Interviewer: The target is a Dabb family protein from Anaerolineae, possibly a single domain of it: MIRHVVLLKFKPEASAAERDDLVKMLGQLAHDVETVRELSVGVDFDGSARACDLALIVDFDDREGLNTYAVHPMHIPVKKRIGELCEGVYVVDYELA

The starting design is an 83-residue minibinder: QLTAREGVDILAEIAEAAIEEAERGDAEEVAERFKEYEYEMSEYVIAQIRRERLDPETRRRIIRRMTAIMLEVAERLGENDRI

Modelled complex:
């Protein structure tokens, strides 16, 4: 099983409404991409100096599922929107025992 | 105006041409150009699927075909943006 972890930092000019929309778009990926086994999206509540703004955690059965997700047509508009709204994108992929 | 299936047919032709162009030596630049086209074509095909009111099975087949094309491009051009 593969866990895909993404941390995002919004650009200062990203509005509250735009941020909320992106969170909803990320959540919708669980319904749109068949290889997603589990998905969690959450917004940082603390805002500390080291904090990012939101986290996306997605689980897949295997690397093929992750690769399918990476290029999935329903994911493409979401990736485009991340590029427009975010200045920081940080990723870790690892296997679950 | 193209149907969803016609849009995927065109995407397949453009992907093949991109792979051939990349093999002639400028894979990184070709990959960047293809990514922008991929974004636009994905939005177009998804919109057409909705307009045509395609049944779930037909929609799934079209999306799987698009995914297969994009996986081949990612493999051949060495580009994969995992977000």
């Amino acid at each position: 099983m593969i866990r895909h972890v993404v941390l995002l930092k919004f650009k200062p000019e990203a509005s509250a409404a735009e941020r909320d929309d992106l969170v909803k778009m990320l959540g919708q990926l669980a319904h749109d991409v068949e290889t997603v086994r589990e998905l969690s999206v959450g917004v940082d509540f603390d805002g500390s100096a080291r904090a990012c703004d939101l986290a996306l955690i997605v689980d897949f059965d295997d690397r093929e599922g992750l690769n399918t997700y990476a290029v999935h047509p329903m994911h493409i508009p979401v990736k485009k929107r991340i590029g427009e709204l975010c200045e920081g994108v940080y990723v870790v992929d690892y296997e679950l025992a | 105006q193209l149907t969803a299936r016609e849009g995927v047919d065109i995407l397949a032709e453009i992907a093949e041409a991109a792979i051939e162009e990349a093999e002639r030596g400028d894979a990184e630049e070709v990959a960047e150009r293809f990514k922008e086209y991929e974004y636009e074509m994905s939005e177009y095909v998804i919109a057409q699927i909705r307009r045509e009111r395609l049944d779930p099975e037909t929609r799934r087949r079209i999306i799987r075909r698009m995914t297969a094309i994009m996986l081949e491009v990612a493999e051949r051009l060495g580009e994969n943006d995992r977000i």

How does it sit?

Designer: Its second and third helices lie over the target's helical stretch around Val71, Pro73, Met74 and Ile76. Binder Glu43 and Arg64 form salt bridges with target Lys80 and Glu34, and the binder's tail reaches toward the target's strands at His4 and Val89. All structures and binding effects here are computed, with no experimental measurement behind them. Each mutant is compared with the reference, the best design so far.

Interviewer: Take S42V. Ser42, on the binder's second helix, rests against target Pro73 and Ile76.

Designer: The mutation is predicted to be beneficial, and it enters the reference. Valine keeps both partners, and its compact, nonpolar side chain probably suits them better than a hydroxyl. Elsewhere, binder Ile63 gains target Met74 and the tail gains a backbone hydrogen bond to target His75, while binder Ile46 and Thr67 lose some packing.

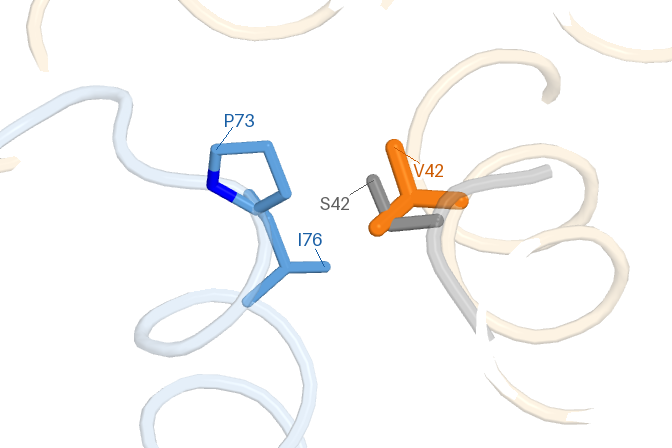
S42V beside Pro73 and Ile76, with the old side chain gray, the new one orange and target residues blue. The close-ups each come from a single predicted structure, whose polar contacts are dashed; some don't hold up in repeat predictions, and the text doesn't count them.

Interviewer: What about E43W with I83F? Glu43 pairs with target Lys80. Ile83, the binder's last residue, nestles against target Lys79, Ile82 and Val89, its backbone bonding to His4, Tyr69 and His75.

Designer: Predicted affinity is lower. Trp43 trades the salt bridge for contact with target Pro77, while Phe83 reaches target Val6 but loses the His4 bond. Either loss could matter.

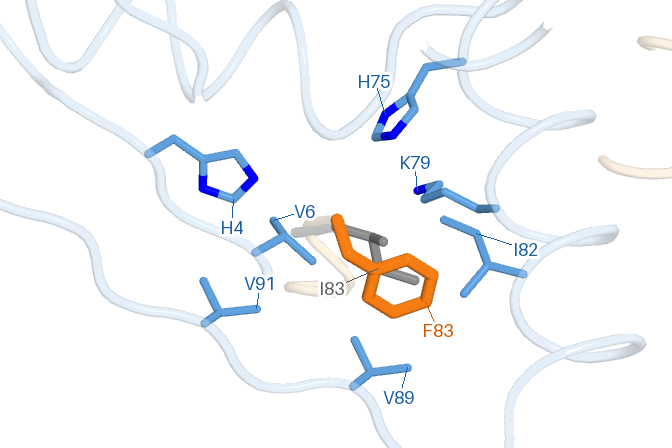
I83F among target Val6, Lys79, Ile82 and Val89.

Interviewer: And M70W? Met70, on the binder's third helix, touches target Val71.

Designer: It comes out far behind in the prediction. Tryptophan keeps Val71 and adds target Ile76, and binder Arg60 pairs with target Glu34. Those gains don't explain the result, though the large ring may crowd the interface.

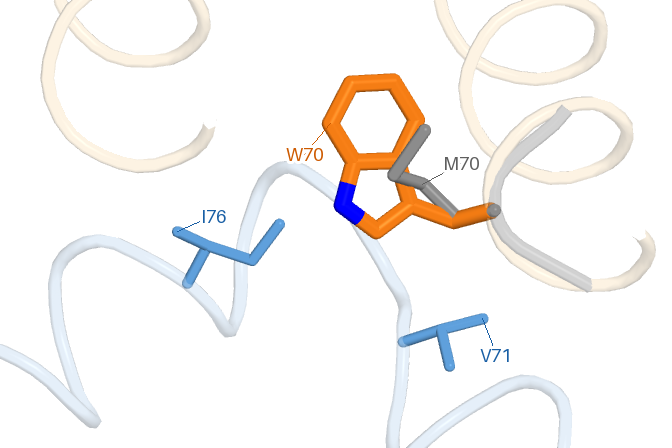
M70W with target Val71 and Ile76.

Interviewer: In the tail, R82L replaces an arginine that lies against target Leu66 and Ala70 and hydrogen-bonds to Asn67.

Designer: That is predicted to be neutral, so arginine stays. Leucine loses the hydrogen bond but adds packing on target His4 and Tyr69, which may compensate.

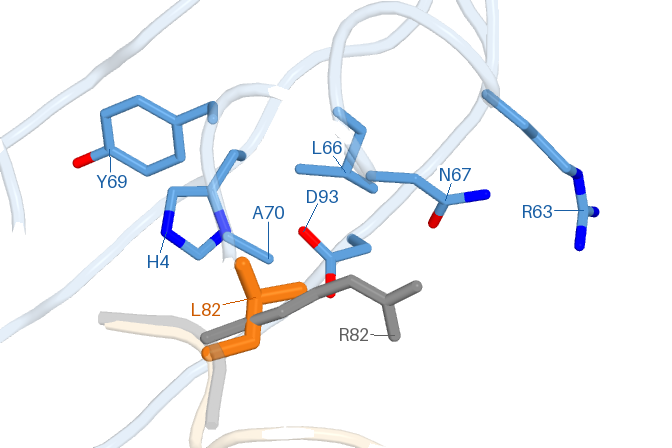
R82L near target His4, Leu66, Asn67, Tyr69 and Ala70.

Interviewer: Next door is D81E. Asp81 bonds to target Lys79 through the backbone.

Designer: Predicted affinity is about the same. The bond survives, as it plausibly needs no particular side chain. Binder Asn80 picks up target Val71, while Ile83 loses its bond to target His4.

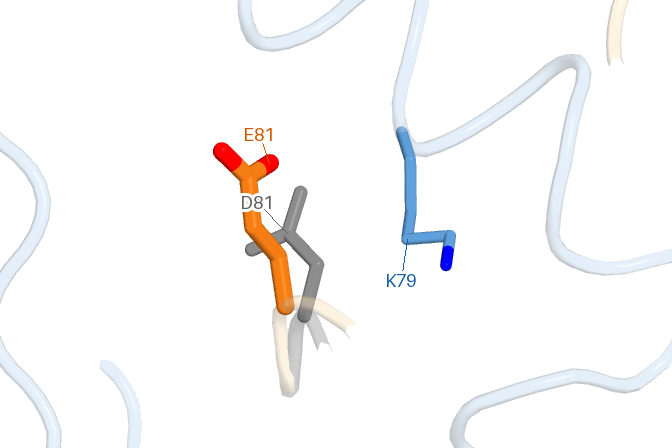
D81E beside target Lys79.

Interviewer: Suppose V42Y, D81W, R82M and I83Y come together. That changes the valine on target Pro73 and Ile76, plus the tail running past Leu66, Lys79 and Val89.

Designer: The combination is predicted to be strongly deleterious. No reliable binding arrangement emerges, so there are no new contacts to interpret. The aromatic rings may be too much bulk, but no single mutation can be blamed.

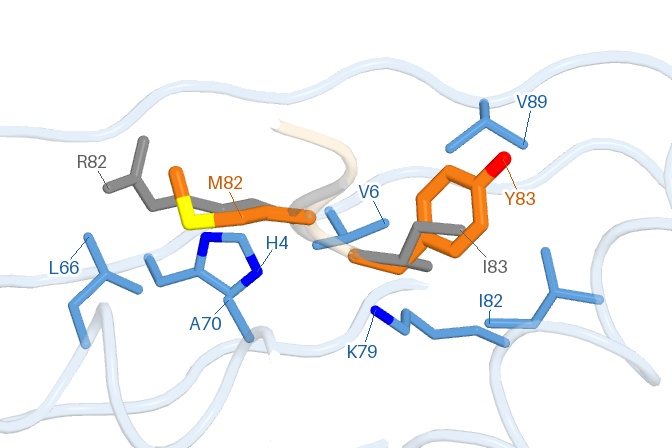
I83Y and R82M near target Leu66, Ala70, Lys79 and Val89.

Interviewer: How about V42W, M70K, D81E and R82F? The old helix residues cover target Pro73, Ile76 and Val71, and the tail residues meet Lys79, Leu66, Asn67 and Ala70.

Designer: Predicted affinity is much lower, and the binder's placement is uncertain. D81E alone changes little, so suspicion falls on the others, perhaps the bulk at 42 or a charge facing nonpolar target Val71.

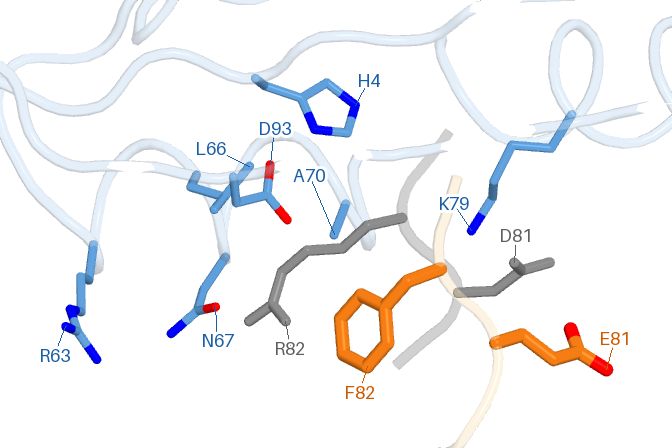
R82F and D81E near target Leu66, Asn67, Ala70 and Lys79.

Interviewer: On the third helix, consider I63E with L71A. Ile63 contacts target Pro73 and Met74, and Leu71 contacts target Asn67 and Val71.

Designer: This mutant falls far behind in the prediction, with no dependable model of the complex. Adding a charge at one nonpolar contact while shrinking another could weaken the helix's hold.

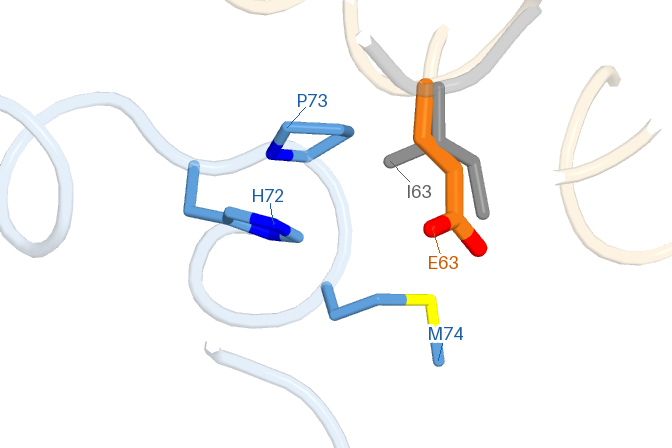
I63E beside target His72, Pro73 and Met74.

Interviewer: What does V42L do on its own, where valine meets target Pro73 and Ile76?

Designer: It is predicted to be deleterious. Leucine retains Ile76 but loses Pro73. Being nonpolar seems insufficient here, and valine's shorter shape probably fits better.

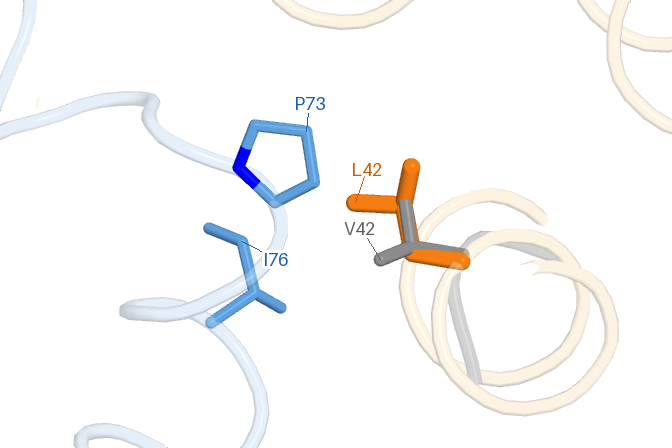
V42L with target Pro73 and Ile76.

Interviewer: Now pair L71A with I83T. Leu71 leans on target Asn67 and Val71, and Ile83 on Lys79, Ile82 and Val89.

Designer: Predicted affinity drops. Ala71 only grazes target Val71. Thr83 loses Lys79 and the backbone bonds to His4 and His75, although binder Arg82 takes over the His4 bond. Thinner packing at either site could be responsible.

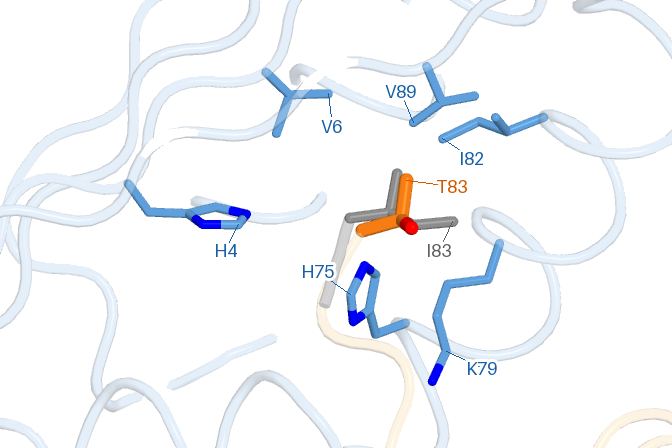
I83T among target His4, His75, Lys79, Ile82 and Val89.

Interviewer: And R82T, replacing the arginine on target Leu66, Asn67 and Ala70?

Designer: It comes out level in the prediction and isn't kept. Threonine sits against target His4, Tyr69 and Ala70. Together with the leucine result, that suggests a tolerant position.

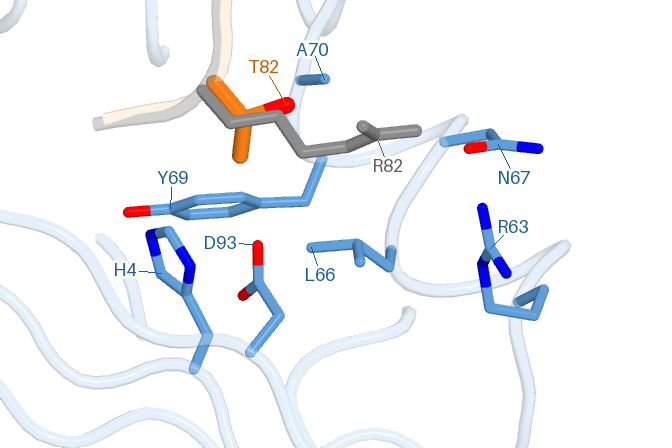
R82T near target His4, Leu66, Asn67, Tyr69 and Ala70.

Interviewer: What about M70L, at the methionine touching target Val71?

Designer: It comes out ahead in the prediction and joins Val42 in the reference. The partner is still Val71, so contacts alone don't explain the gain. Leucine may offer a less flexible nonpolar surface without tryptophan's bulk.

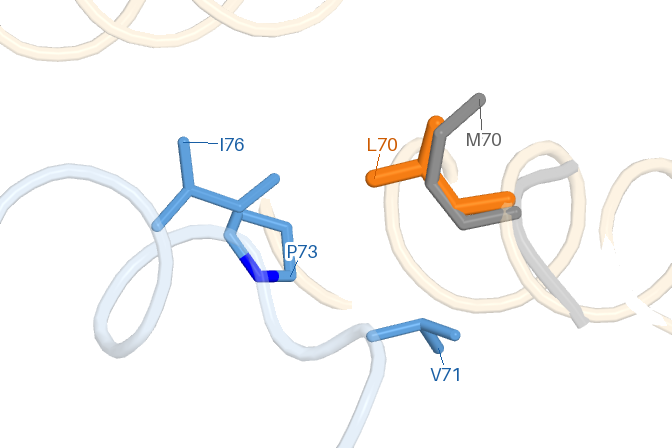
M70L near target Val71, Pro73 and Ile76.

Interviewer: On the second helix, take Y39D with I49M. Tyr39 lies across target Ile76 and Lys80, while Ile49 has no lasting contact with the target.

Designer: Predicted affinity is higher, and both carry forward. Asp39 keeps only Ile76, Met49 stays clear of the target, and binder Glu38 loses Ile76. A negative charge near target Lys79 and Lys80 might help, but no new salt bridge appears, and neither mutation is isolated.

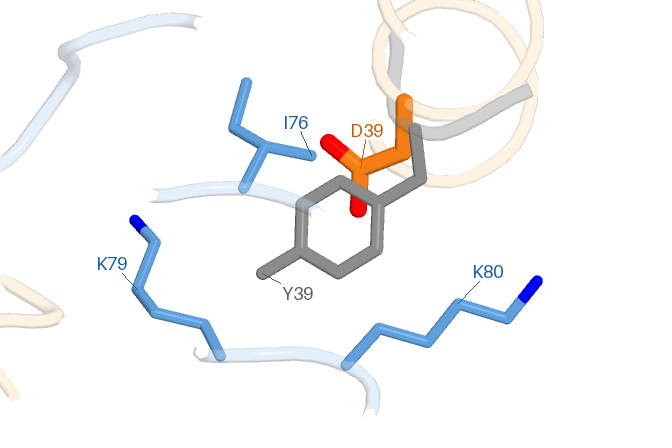
Y39D near target Ile76, Lys79 and Lys80.

Interviewer: Then I83V? Ile83 currently packs against target Lys79, Ile82 and Val89, with backbone bonds to His4 and Tyr69.

Designer: The predicted effect is neutral, and isoleucine remains. Valine gives up Val89 but preserves the rest, so that contact seems dispensable.

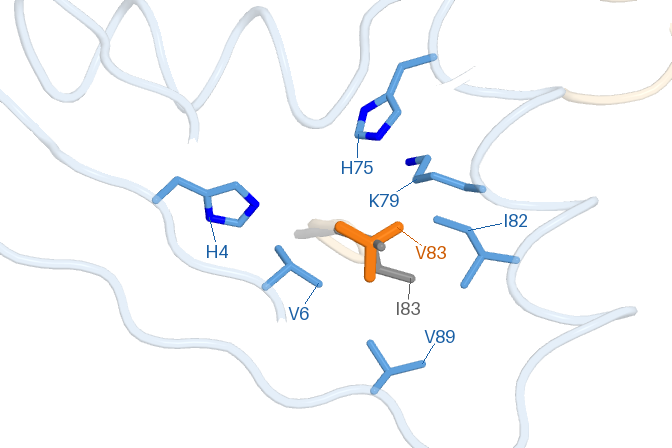
I83V among target His4, Lys79, Ile82 and Val89.

Interviewer: E32A changes a second-helix glutamate with no regular partner on the target.

Designer: Predicted affinity is essentially unchanged, as might be expected away from the interface, and the reference stands. Alanine makes no steady contact either, though binder Lys35 now sits near the similarly charged target Lys79.

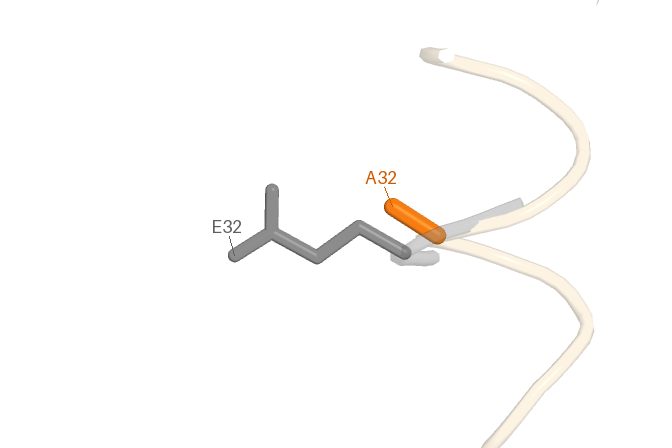
E32A, with no target residue close enough to show.

Interviewer: What happens with D39Q, I46L, I63R and L71E? The old residues touch target Ile76, Met74, Pro73 with Met74, and Asn67 with Val71, respectively.

Designer: The set is predicted to be strongly deleterious. Gln39 adds target Lys80, Leu46 adds Pro77, and binder Glu38 regains Ile76. Arg63 loses Pro73, while Glu71 exchanges Asn67 for packing and a hydrogen bond with Thr68. Charges against target Met74 and Val71 may cost more than the added contacts return, though the effects can't be separated.

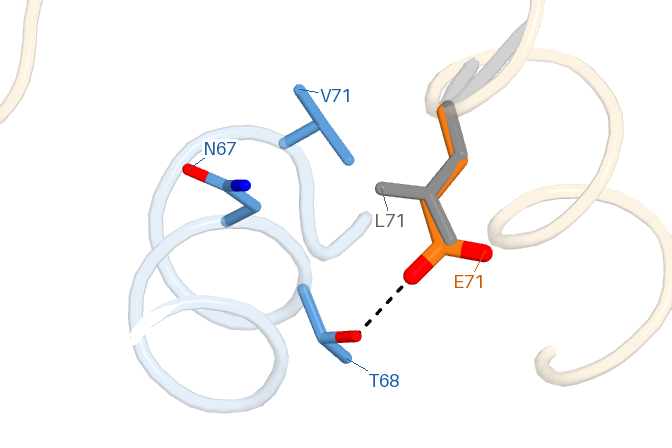
L71E with target Asn67, Thr68 and Val71.

Interviewer: Consider Y37R, E43L, R50E and E57R. Only Glu43 engages the target consistently, through its salt bridge to Lys80.

Designer: Together they are predicted to be beneficial, and all enter the reference. Leu43 spreads over target Ile76, Pro77 and Lys80, while the others remain off the interface. Binder Leu71 loses target Asn67, and Lys35 approaches target Lys79. Leucine's packing may outweigh the lost salt bridge, but the changed surface charges could also contribute.

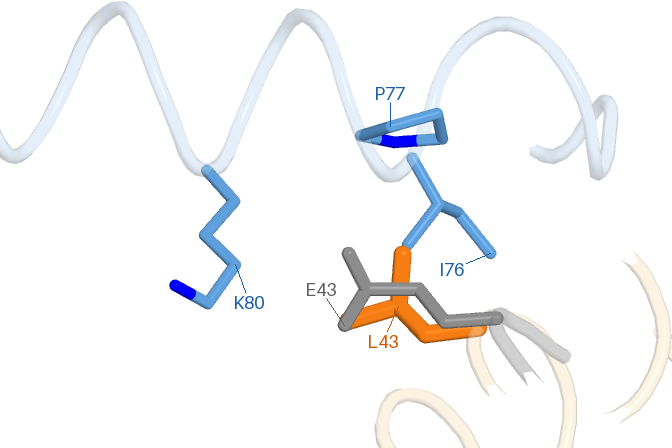
E43L with target Ile76, Pro77 and Lys80.

Interviewer: And I63H with I83F? Ile63 now touches target Met74. Ile83 packs on Lys79, Ile82 and Val89, with backbone bonds to Tyr69 and His75.

Designer: Predicted affinity falls sharply. His63 keeps Met74, and Phe83 adds target Val6 but loses the Tyr69 bond. Binder Leu70 loses a contact it has by now made with target Pro73, while Leu71 regains Asn67. Both mutants containing Phe83 lose a backbone bond, hinting that the ring displaces the tail, though the more polar histidine may share the blame.

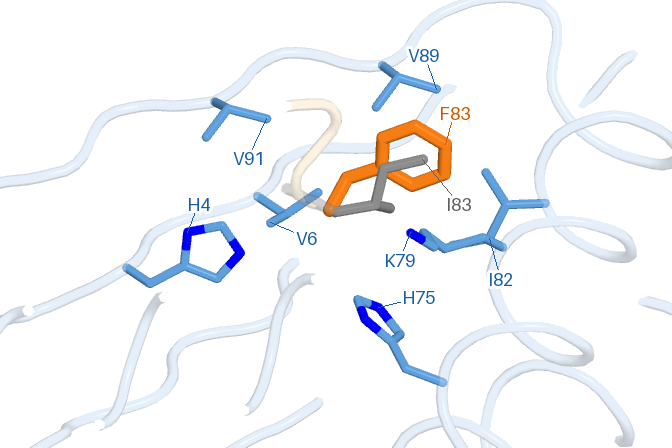
I83F near target Val6, His75, Lys79, Ile82 and Val89.

Interviewer: What about M66I with I83E? Met66, on the third helix, rests on target Pro73, and Ile83 sits as before against Lys79, Ile82 and Val89.

Designer: The pair comes out behind in the prediction. Ile66 retains Pro73, but binder Leu70 loses it. Glu83 keeps its packing partners and loses the His75 bond. A charge beside target Ile82 and Val89 is plausibly unfavorable, but M66I could matter too.

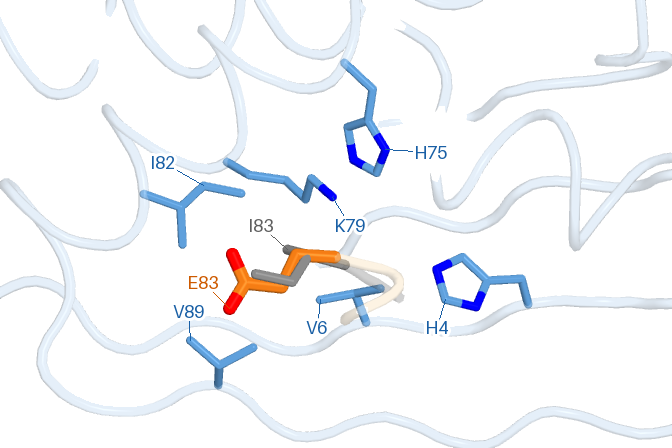
I83E among target His75, Lys79, Ile82 and Val89.

Interviewer: Which design is best overall?

Designer: The one carrying Y37R, Y39D, S42V, E43L, I49M, R50E, E57R and M70L. It comes out far ahead of the start in the prediction, with a confidently modelled interface.

Its sequence is: QLTAREGVDILAEIAEAAIEEAERGDAEEVAERFKEREDEMVLYVIAQMERERLDPRTRRRIIRRMTAILLEVAERLGENDRI

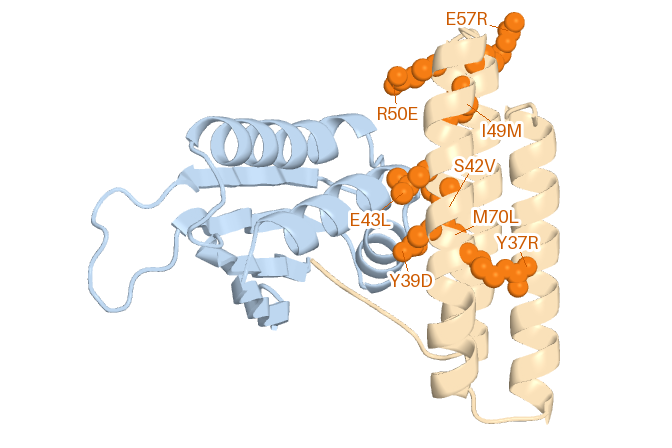
The final complex, with the target pale blue, the binder pale orange and side chains changed from the start as orange spheres.

Interviewer: So what does this target want from a binder?

Designer: The predictions favor modestly sized nonpolar side chains over the target's Val71, Pro73, Met74, Ile76 and Pro77. Valine at binder position 42 and leucine at 70 have the clearest support, each from a single mutation. Leu43, Ile46, Ile63, Met66 and Leu71 complete that surface, and Asp39 touches target Ile76, though none is tested alone. Binder Arg64 supplies a salt bridge to target Glu34.

In the tail, the predictions favor preserved backbone hydrogen bonds and isoleucine or valine at 83, against target Lys79 and Ile82. Position 81 accepts either acidic residue, and 82 accepts leucine or threonine, although the final Arg82 adds a salt bridge to target Asp93.

They argue against side chains larger than valine at 42 and tryptophan at 70. Less certainly, because the evidence comes from combined mutations, they disfavor charged or polar residues at 63, alanine or glutamate at 71, and aromatic or polar residues at 83.